# Antibody replacements against a RelE/ParE family toxin

The target is a bacterial RelE/ParE family toxin from a type II toxin-antitoxin system.

Target sequence: MRTHKLKILTSAQRELEEIALVHLGLVGPDSARNITDKSLESLERLKTFPLSGSIPRDRVIREAGYRYVISGKYIGVYRLIGNTVFVYHIVHGATDYPRLLKDLENTPE

Starting antibody Fv, with heavy (H:) and light (L:) chains each numbered sequentially: VH: EVQLVQSGAEVKKPGSSVKVSCKASGGTSSILAISWVRQAPGQGLEWMGGIDTVRGTTNYAQKFQGRVTITADESTSTAYMELSSLRSEDTAVYYCARPLAYEPYSLDSWGQGTLVTVSS VL: NFMLTQPHSVSESPGKTVTISCTRSSGSIGSSYVYWYQQRPGSAPTTVIYRSGIQMSGVPDRFSGSIDSSSNSASLTISGLKTEDEADYYCQSHDKSLNTLVFGGGTKLTVL

Computed backbone of the complex, before any changes:
Amino acid sequence: MRTHKLKILTSAQRELEEIALVHLGLVGPDSARNITDKSLESLERLKTFPLSGSIPRDRVIREAGYRYVISGKYIGVYRLIGNTVFVYHIVHGATDYPRLLKDLENTPE
Amino acid sequence: EVQLVQSGAEVKKPGSSVKVSCKASGGTSSILAISWVRQAPGQGLEWMGGIDTVRGTTNYAQKFQGRVTITADESTSTAYMELSSLRSEDTAVYYCARPLAYEPYSLDSWGQGTLVTVSS
Amino acid sequence: NFMLTQPHSVSESPGKTVTISCTRSSGSIGSSYVYWYQQRPGSAPTTVIYRSGIQMSGVPDRFSGSIDSSSNSASLTISGLKTEDEADYYCQSHDKSLNTLVFGGGTKLTVL
């Protein structure tokens, strides 16, 4: 069974840190650890099953190859490129992540 | 981005004490936890101890138990490491390091290091 | 409590692949996460691998981490080796029983 690399991009790292800090401040360290561990575990499964994530409804994002995984109220947005799963965002499920990704795709050359 | 800035280099005599500070700034600058790691010239990294301000605990490596005291002042976002009864073998660069909130046993942000030289 | 053992030094040519091992002396390597640090001369360490295999943002995709339960070890693999990769590399894990951090002895990577 093929094992892929997993890379959490800077944007997703910052978002995960913010999620952890919010839960730490509002509930406590056990909640912060539990929520972030669940998110990272769902992402780590992609090393073996990179195509197991849900397919976005937005046509542009879907055709660019983005997928997402759900962990509680949060989603991890990723794309497989070569042998590497790149995680672009870890955000609340209500977030307009297709807009965030379209802005990234339009970066000038 | 969180930055850790340490106090300047020190020259100490055997038997004295040194207190190194580590101030967090930038980004979300509250101290959640700080570890202290030293490196003698030409040697590897050695964990000395740490403080977890969220849980209110300190832990020390057995080698330094009784000689090291680690404290933090949340109001100034500053941690301190004090090493007493200094010997020449304590000559090293002393680093502070901070974990990511979601990786509490990692050391993600590192201070620039503080050289402490112990000589007669 | 346990020790983490690394080879003292490794060397390899540019463009090749090198693997640095980190073997745990007692208890399972999988019982705690393994982190990897790169340290260039005169500089503080930087983290290159989280959770045994998660790469830090900004780290080249040619760096990867893995765990091998049968040998009770973690590995850092660097492919497409470049001269800028010449540095000391440390593995680190948490000792749950003592609530302490444990570093490996470090590995000097030379790129010839």

All structures and binding changes here come from a prediction model and its score, not from laboratory measurement.

## H:Val54 to Glu

H:Val54 in CDR-H2 rests against target Leu24. How does glutamate fare in its place?

By the score, this mutant is inferior to the starting design, which remains the template, the best design so far. The model cannot place it confidently on the target. A charged group is probably a poor partner for leucine.

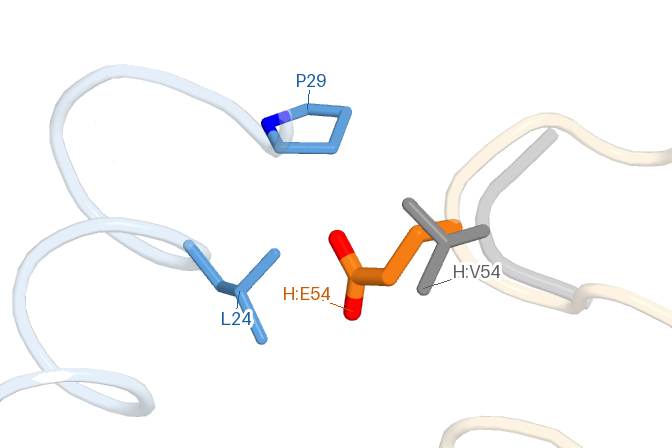
H:Val54 to Glu, with the old side chain gray, the new one orange, and target Leu24 and Pro29 blue. Only one of the repeated predictions is pictured each time, with dashes for its possible hydrogen bonds; the text goes by what most predictions agree on, which may be fewer bonds.

## H:Arg98 to Gly

H:Arg98, at the base of CDR-H3, only grazes target Glu17. What happens when glycine replaces it?

The mutant is inferior by the score, and its binding mode is uncertain. Glycine may loosen the loop, as well as removing a positive charge near Glu17.

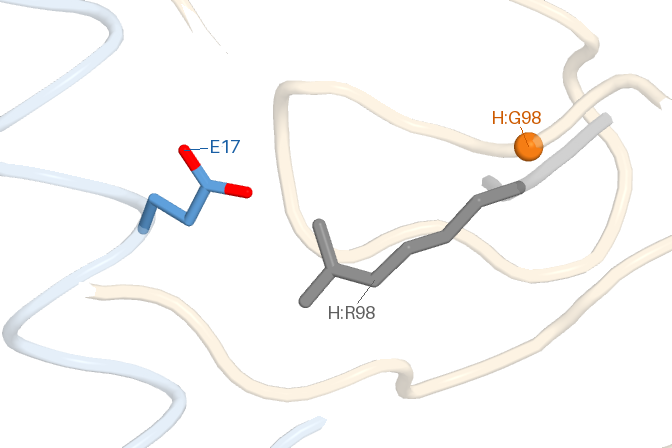
H:Arg98 to Gly beside target Glu17.

## L:Gly53 to Arg

L:Gly53 in CDR-L2 makes marginal contact with target Lys47. What does arginine do here?

It gives an inferior score and no reliable placement. A long, positive side chain plausibly crowds or repels the lysine.

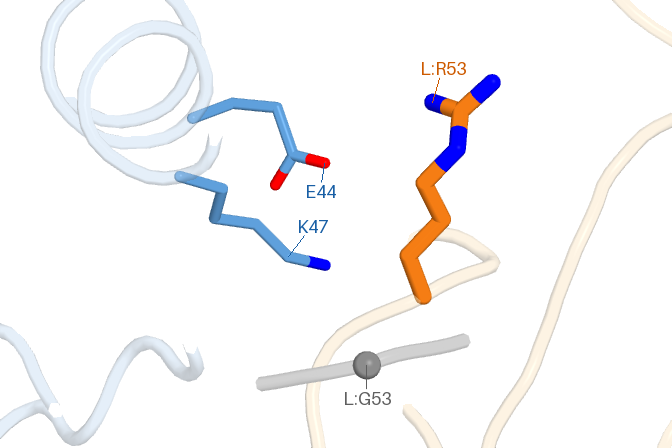
L:Gly53 to Arg near target Glu44 and Lys47.

## H:Tyr102 to Asn

H:Tyr102 in CDR-H3 lies against the target's helical residues Leu16, Glu17 and Thr36. How does asparagine compare?

This replacement is inferior by the score. No dependable complex emerges, but a small amide probably cannot cover the surface that the aromatic ring does.

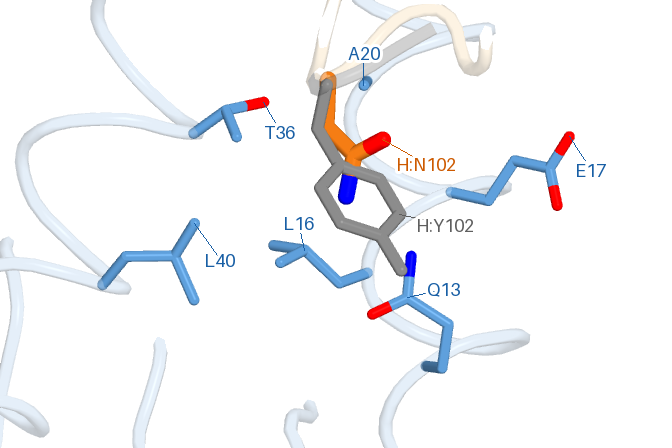
H:Tyr102 to Asn among target residues including Leu16, Glu17 and Thr36.

## H:Arg55 to Met

H:Arg55 in CDR-H2 leans on target Pro29. What follows from a change to methionine?

The score rates the mutant inferior, and its position on the target is unresolved. Methionine is also long and flexible, which suggests that arginine's charged tip matters.

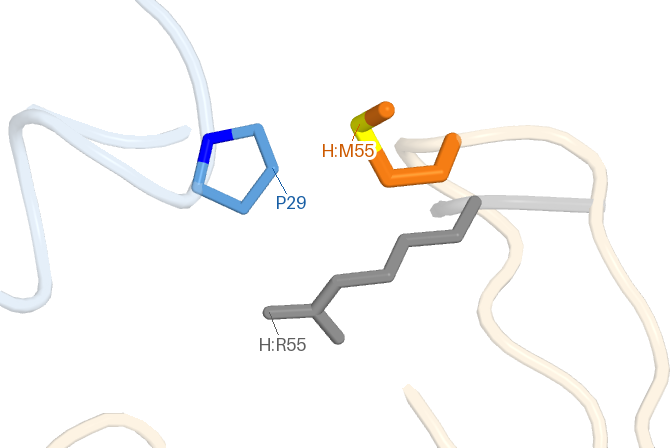
H:Arg55 to Met beside target Pro29.

## L:Ser57 to Ala

L:Ser57 in CDR-L2 touches target Leu9 and hydrogen-bonds to the backbone and side chain of target Thr10. How does alanine fare?

The mutant is about level with the template and is not kept. Alanine touches Thr10 without the hydrogen bonds, while H:Arg55 gains a salt bridge to target Asp30. Either the lost bonds contribute little or the bridge offsets them.

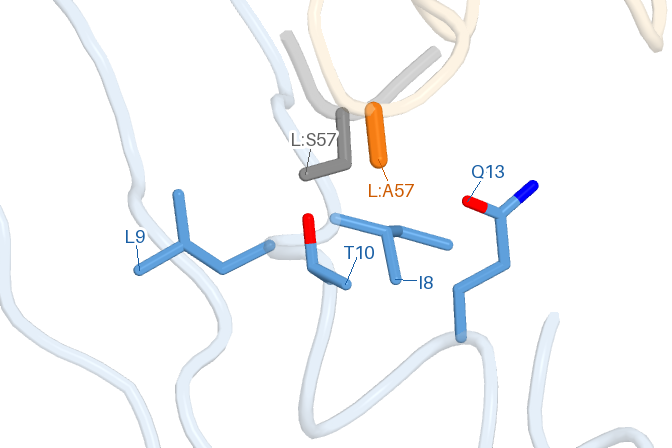
L:Ser57 to Ala near target Leu9 and Thr10.

## L:Ser57 to Gln

What if the same serine, with its contacts to target Leu9 and Thr10, becomes glutamine?

The score is essentially unchanged, so the template keeps serine. Glutamine preserves those contacts, it and L:Gln55 gain backbone hydrogen bonds with target Ile8, and L:Met56 also meets Ile8. The position seems tolerant, and the added contacts bring no clear predicted benefit.

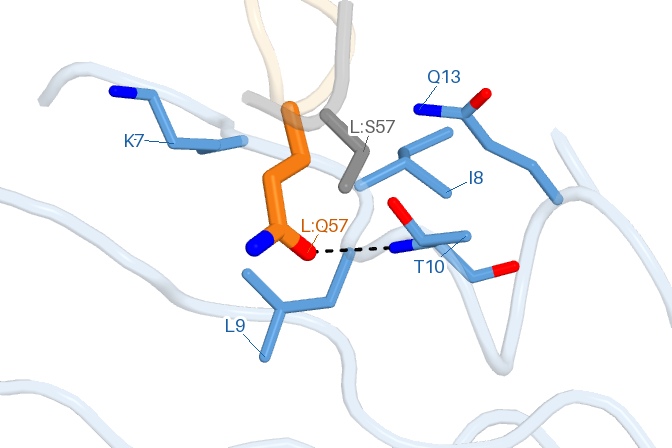
L:Ser57 to Gln alongside target Ile8, Leu9 and Thr10.

## H:Tyr105 to Glu

H:Tyr105 in CDR-H3 just brushes Arg33 on a target helix. What is the effect of glutamate?

The mutant is far superior by the score and becomes the template. H:Glu105 forms a salt bridge with Arg33, and H:Arg55 forms one with target Asp30. H:Ala101 trades target Glu17 and Leu21 for Leu16 and Thr36, while H:Tyr102 leaves Leu16. Charge pairing probably drives the gain, though the rearrangement may contribute.

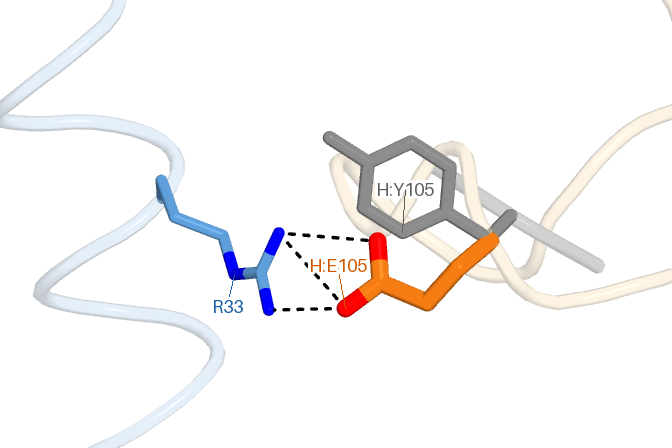
H:Tyr105 to Glu beside target Arg33.

## H:Tyr102 to Val

In this template, H:Tyr102 sits against target Pro29, Ala32 and Arg33. How does valine perform?

It is far inferior by the score, with no trustworthy docked structure. Like asparagine, valine is much shorter than tyrosine, so reach or ring shape may matter more than hydrophobicity alone.

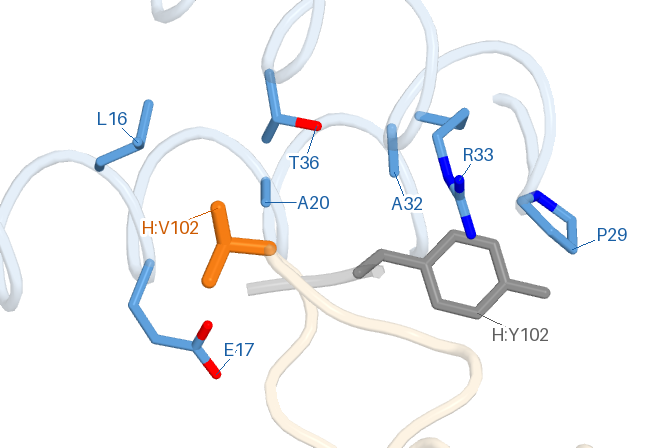
H:Tyr102 to Val among target residues including Pro29, Ala32 and Arg33.

## L:Gly53 to Ser

The backbone of L:Gly53 now hydrogen-bonds to target Lys47. What does serine change?

The score is superior, and the replacement joins the template. Serine both hydrogen-bonds to Lys47 and nestles against it, although L:Asp61 loses a hydrogen bond to target Thr84. A small, neutral hydroxyl group apparently suits the lysine where bulky, positive arginine does not.

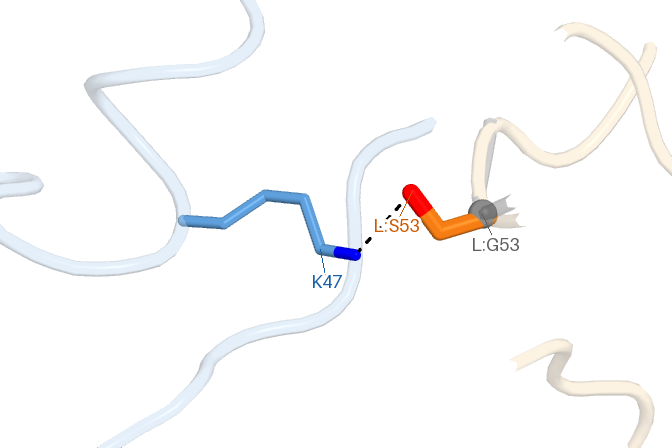
L:Gly53 to Ser beside target Lys47.

## H:Ala101 to Glu

H:Ala101 in CDR-H3 contacts target Leu16 and Thr36. What happens with glutamate here?

By the score the mutant is far inferior, and the model finds no convincing arrangement. The likely cost is burying a negative charge against Leu16, close to the target's acidic Glu17.

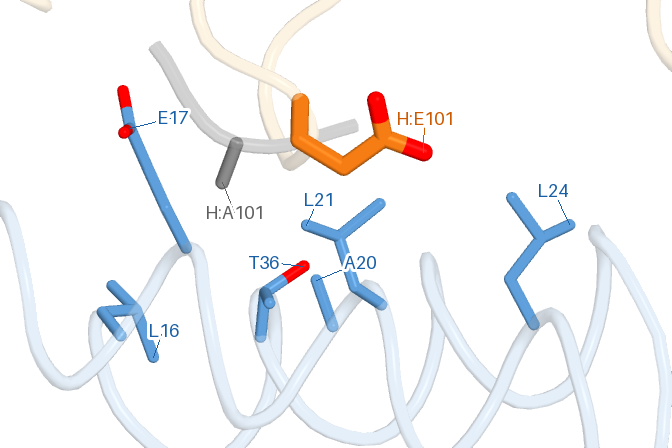
H:Ala101 to Glu near target Leu16, Glu17, Ala20 and Thr36.

## H:Ala101 to Ile

What if that alanine, still against target Leu16 and Thr36, becomes isoleucine?

This mutant is superior by the score and takes over as the template. Isoleucine keeps those contacts and also reaches target Glu17 and Ala20. Meanwhile, H:Tyr102 loses target Ala32 and Arg33, and L:Arg51 loses a salt bridge to target Glu44. Fuller nonpolar packing against the helices seems to outweigh these losses.

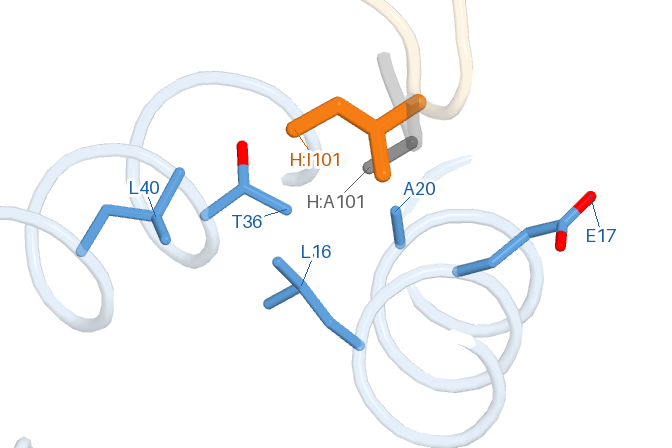
H:Ala101 to Ile near target Leu16, Glu17, Ala20 and Thr36.

## H:Glu105 to Ile

H:Glu105 holds the salt bridge to target Arg33. How does isoleucine compare?

The mutant is far inferior by the score, so glutamate stays. Isoleucine makes no lasting contact with the target. Together with the result for tyrosine, this suggests that negative charge is what counts here.

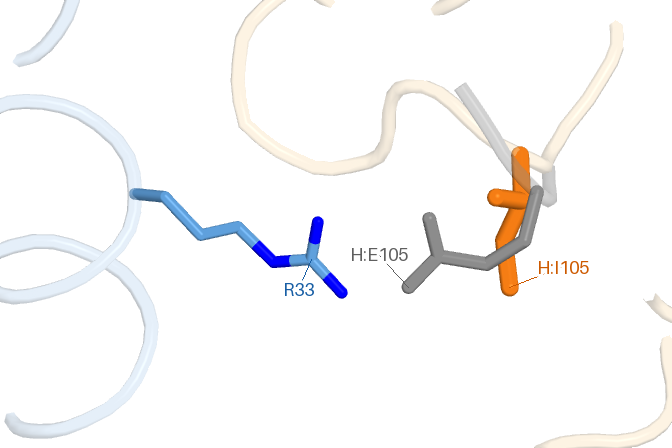
H:Glu105 to Ile beside target Arg33.

## H:Leu100 to Asn

H:Leu100 in CDR-H3 presses against target Gln13. What does asparagine do there?

It leaves the mutant far inferior to the template by the score. Asparagine finds no stable partner on the target, H:Tyr102 loses target Pro29, and L:Gln55 loses its backbone hydrogen bond with target Ile8. Leucine may therefore help seat the wider interface.

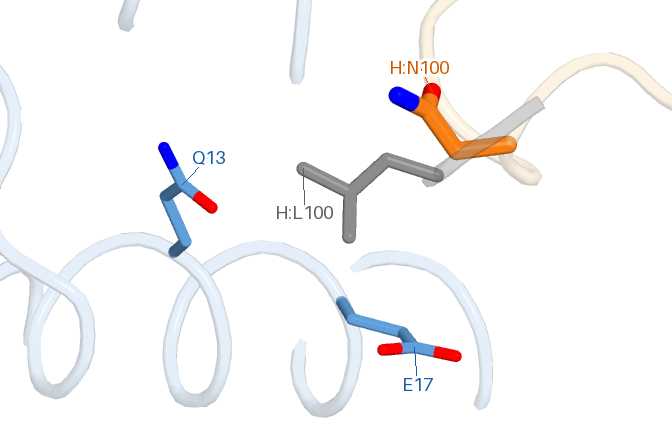
H:Leu100 to Asn near target Gln13 and Glu17.

## H:Tyr105 to Glu, L:Gly53 to Ser and H:Ala101 to Ile together

The best design carries these three replacements. It is far superior to the start by the score, and its interface is predicted with moderate confidence.

Final sequence: VH: EVQLVQSGAEVKKPGSSVKVSCKASGGTSSILAISWVRQAPGQGLEWMGGIDTVRGTTNYAQKFQGRVTITADESTSTAYMELSSLRSEDTAVYYCARPLIYEPESLDSWGQGTLVTVSS VL: NFMLTQPHSVSESPGKTVTISCTRSSGSIGSSYVYWYQQRPGSAPTTVIYRSSIQMSGVPDRFSGSIDSSSNSASLTISGLKTEDEADYYCQSHDKSLNTLVFGGGTKLTVL

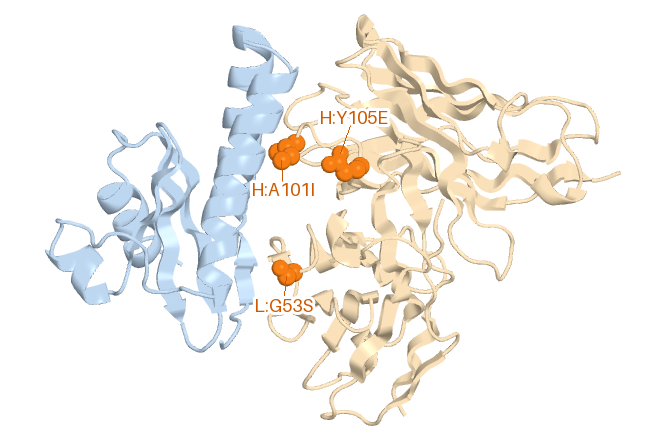
The whole final complex, with the target pale blue, the binder pale orange, and side chains that differ from the start as orange spheres.

## What the predictions favor against this toxin

In CDR-H3, the predictions favor an acidic residue at H:105 facing target Arg33, a larger nonpolar side chain such as isoleucine at H:101, leucine at H:100 and tyrosine at H:102, with H:Arg98 kept at the base. In CDR-H2, they favor nonpolar H:Val54 against target Leu24 and positive H:Arg55 near target Asp30.

On the light chain, small, polar L:Ser53 suits target Lys47, while L:57 accepts serine, alanine or glutamine. The modelled interface also uses L:Arg51 against target Asp37, and L:Ile54, L:Gln55, L:Val59 and L:Asp61 along the target strand from Lys5 to Ile8, though no mutant tests these positions.

The predictions argue against glutamate at H:54 or H:101, arginine at L:53, shorter side chains at H:102, a polar amide at H:100, and removing the charge at H:55, H:98 or H:105.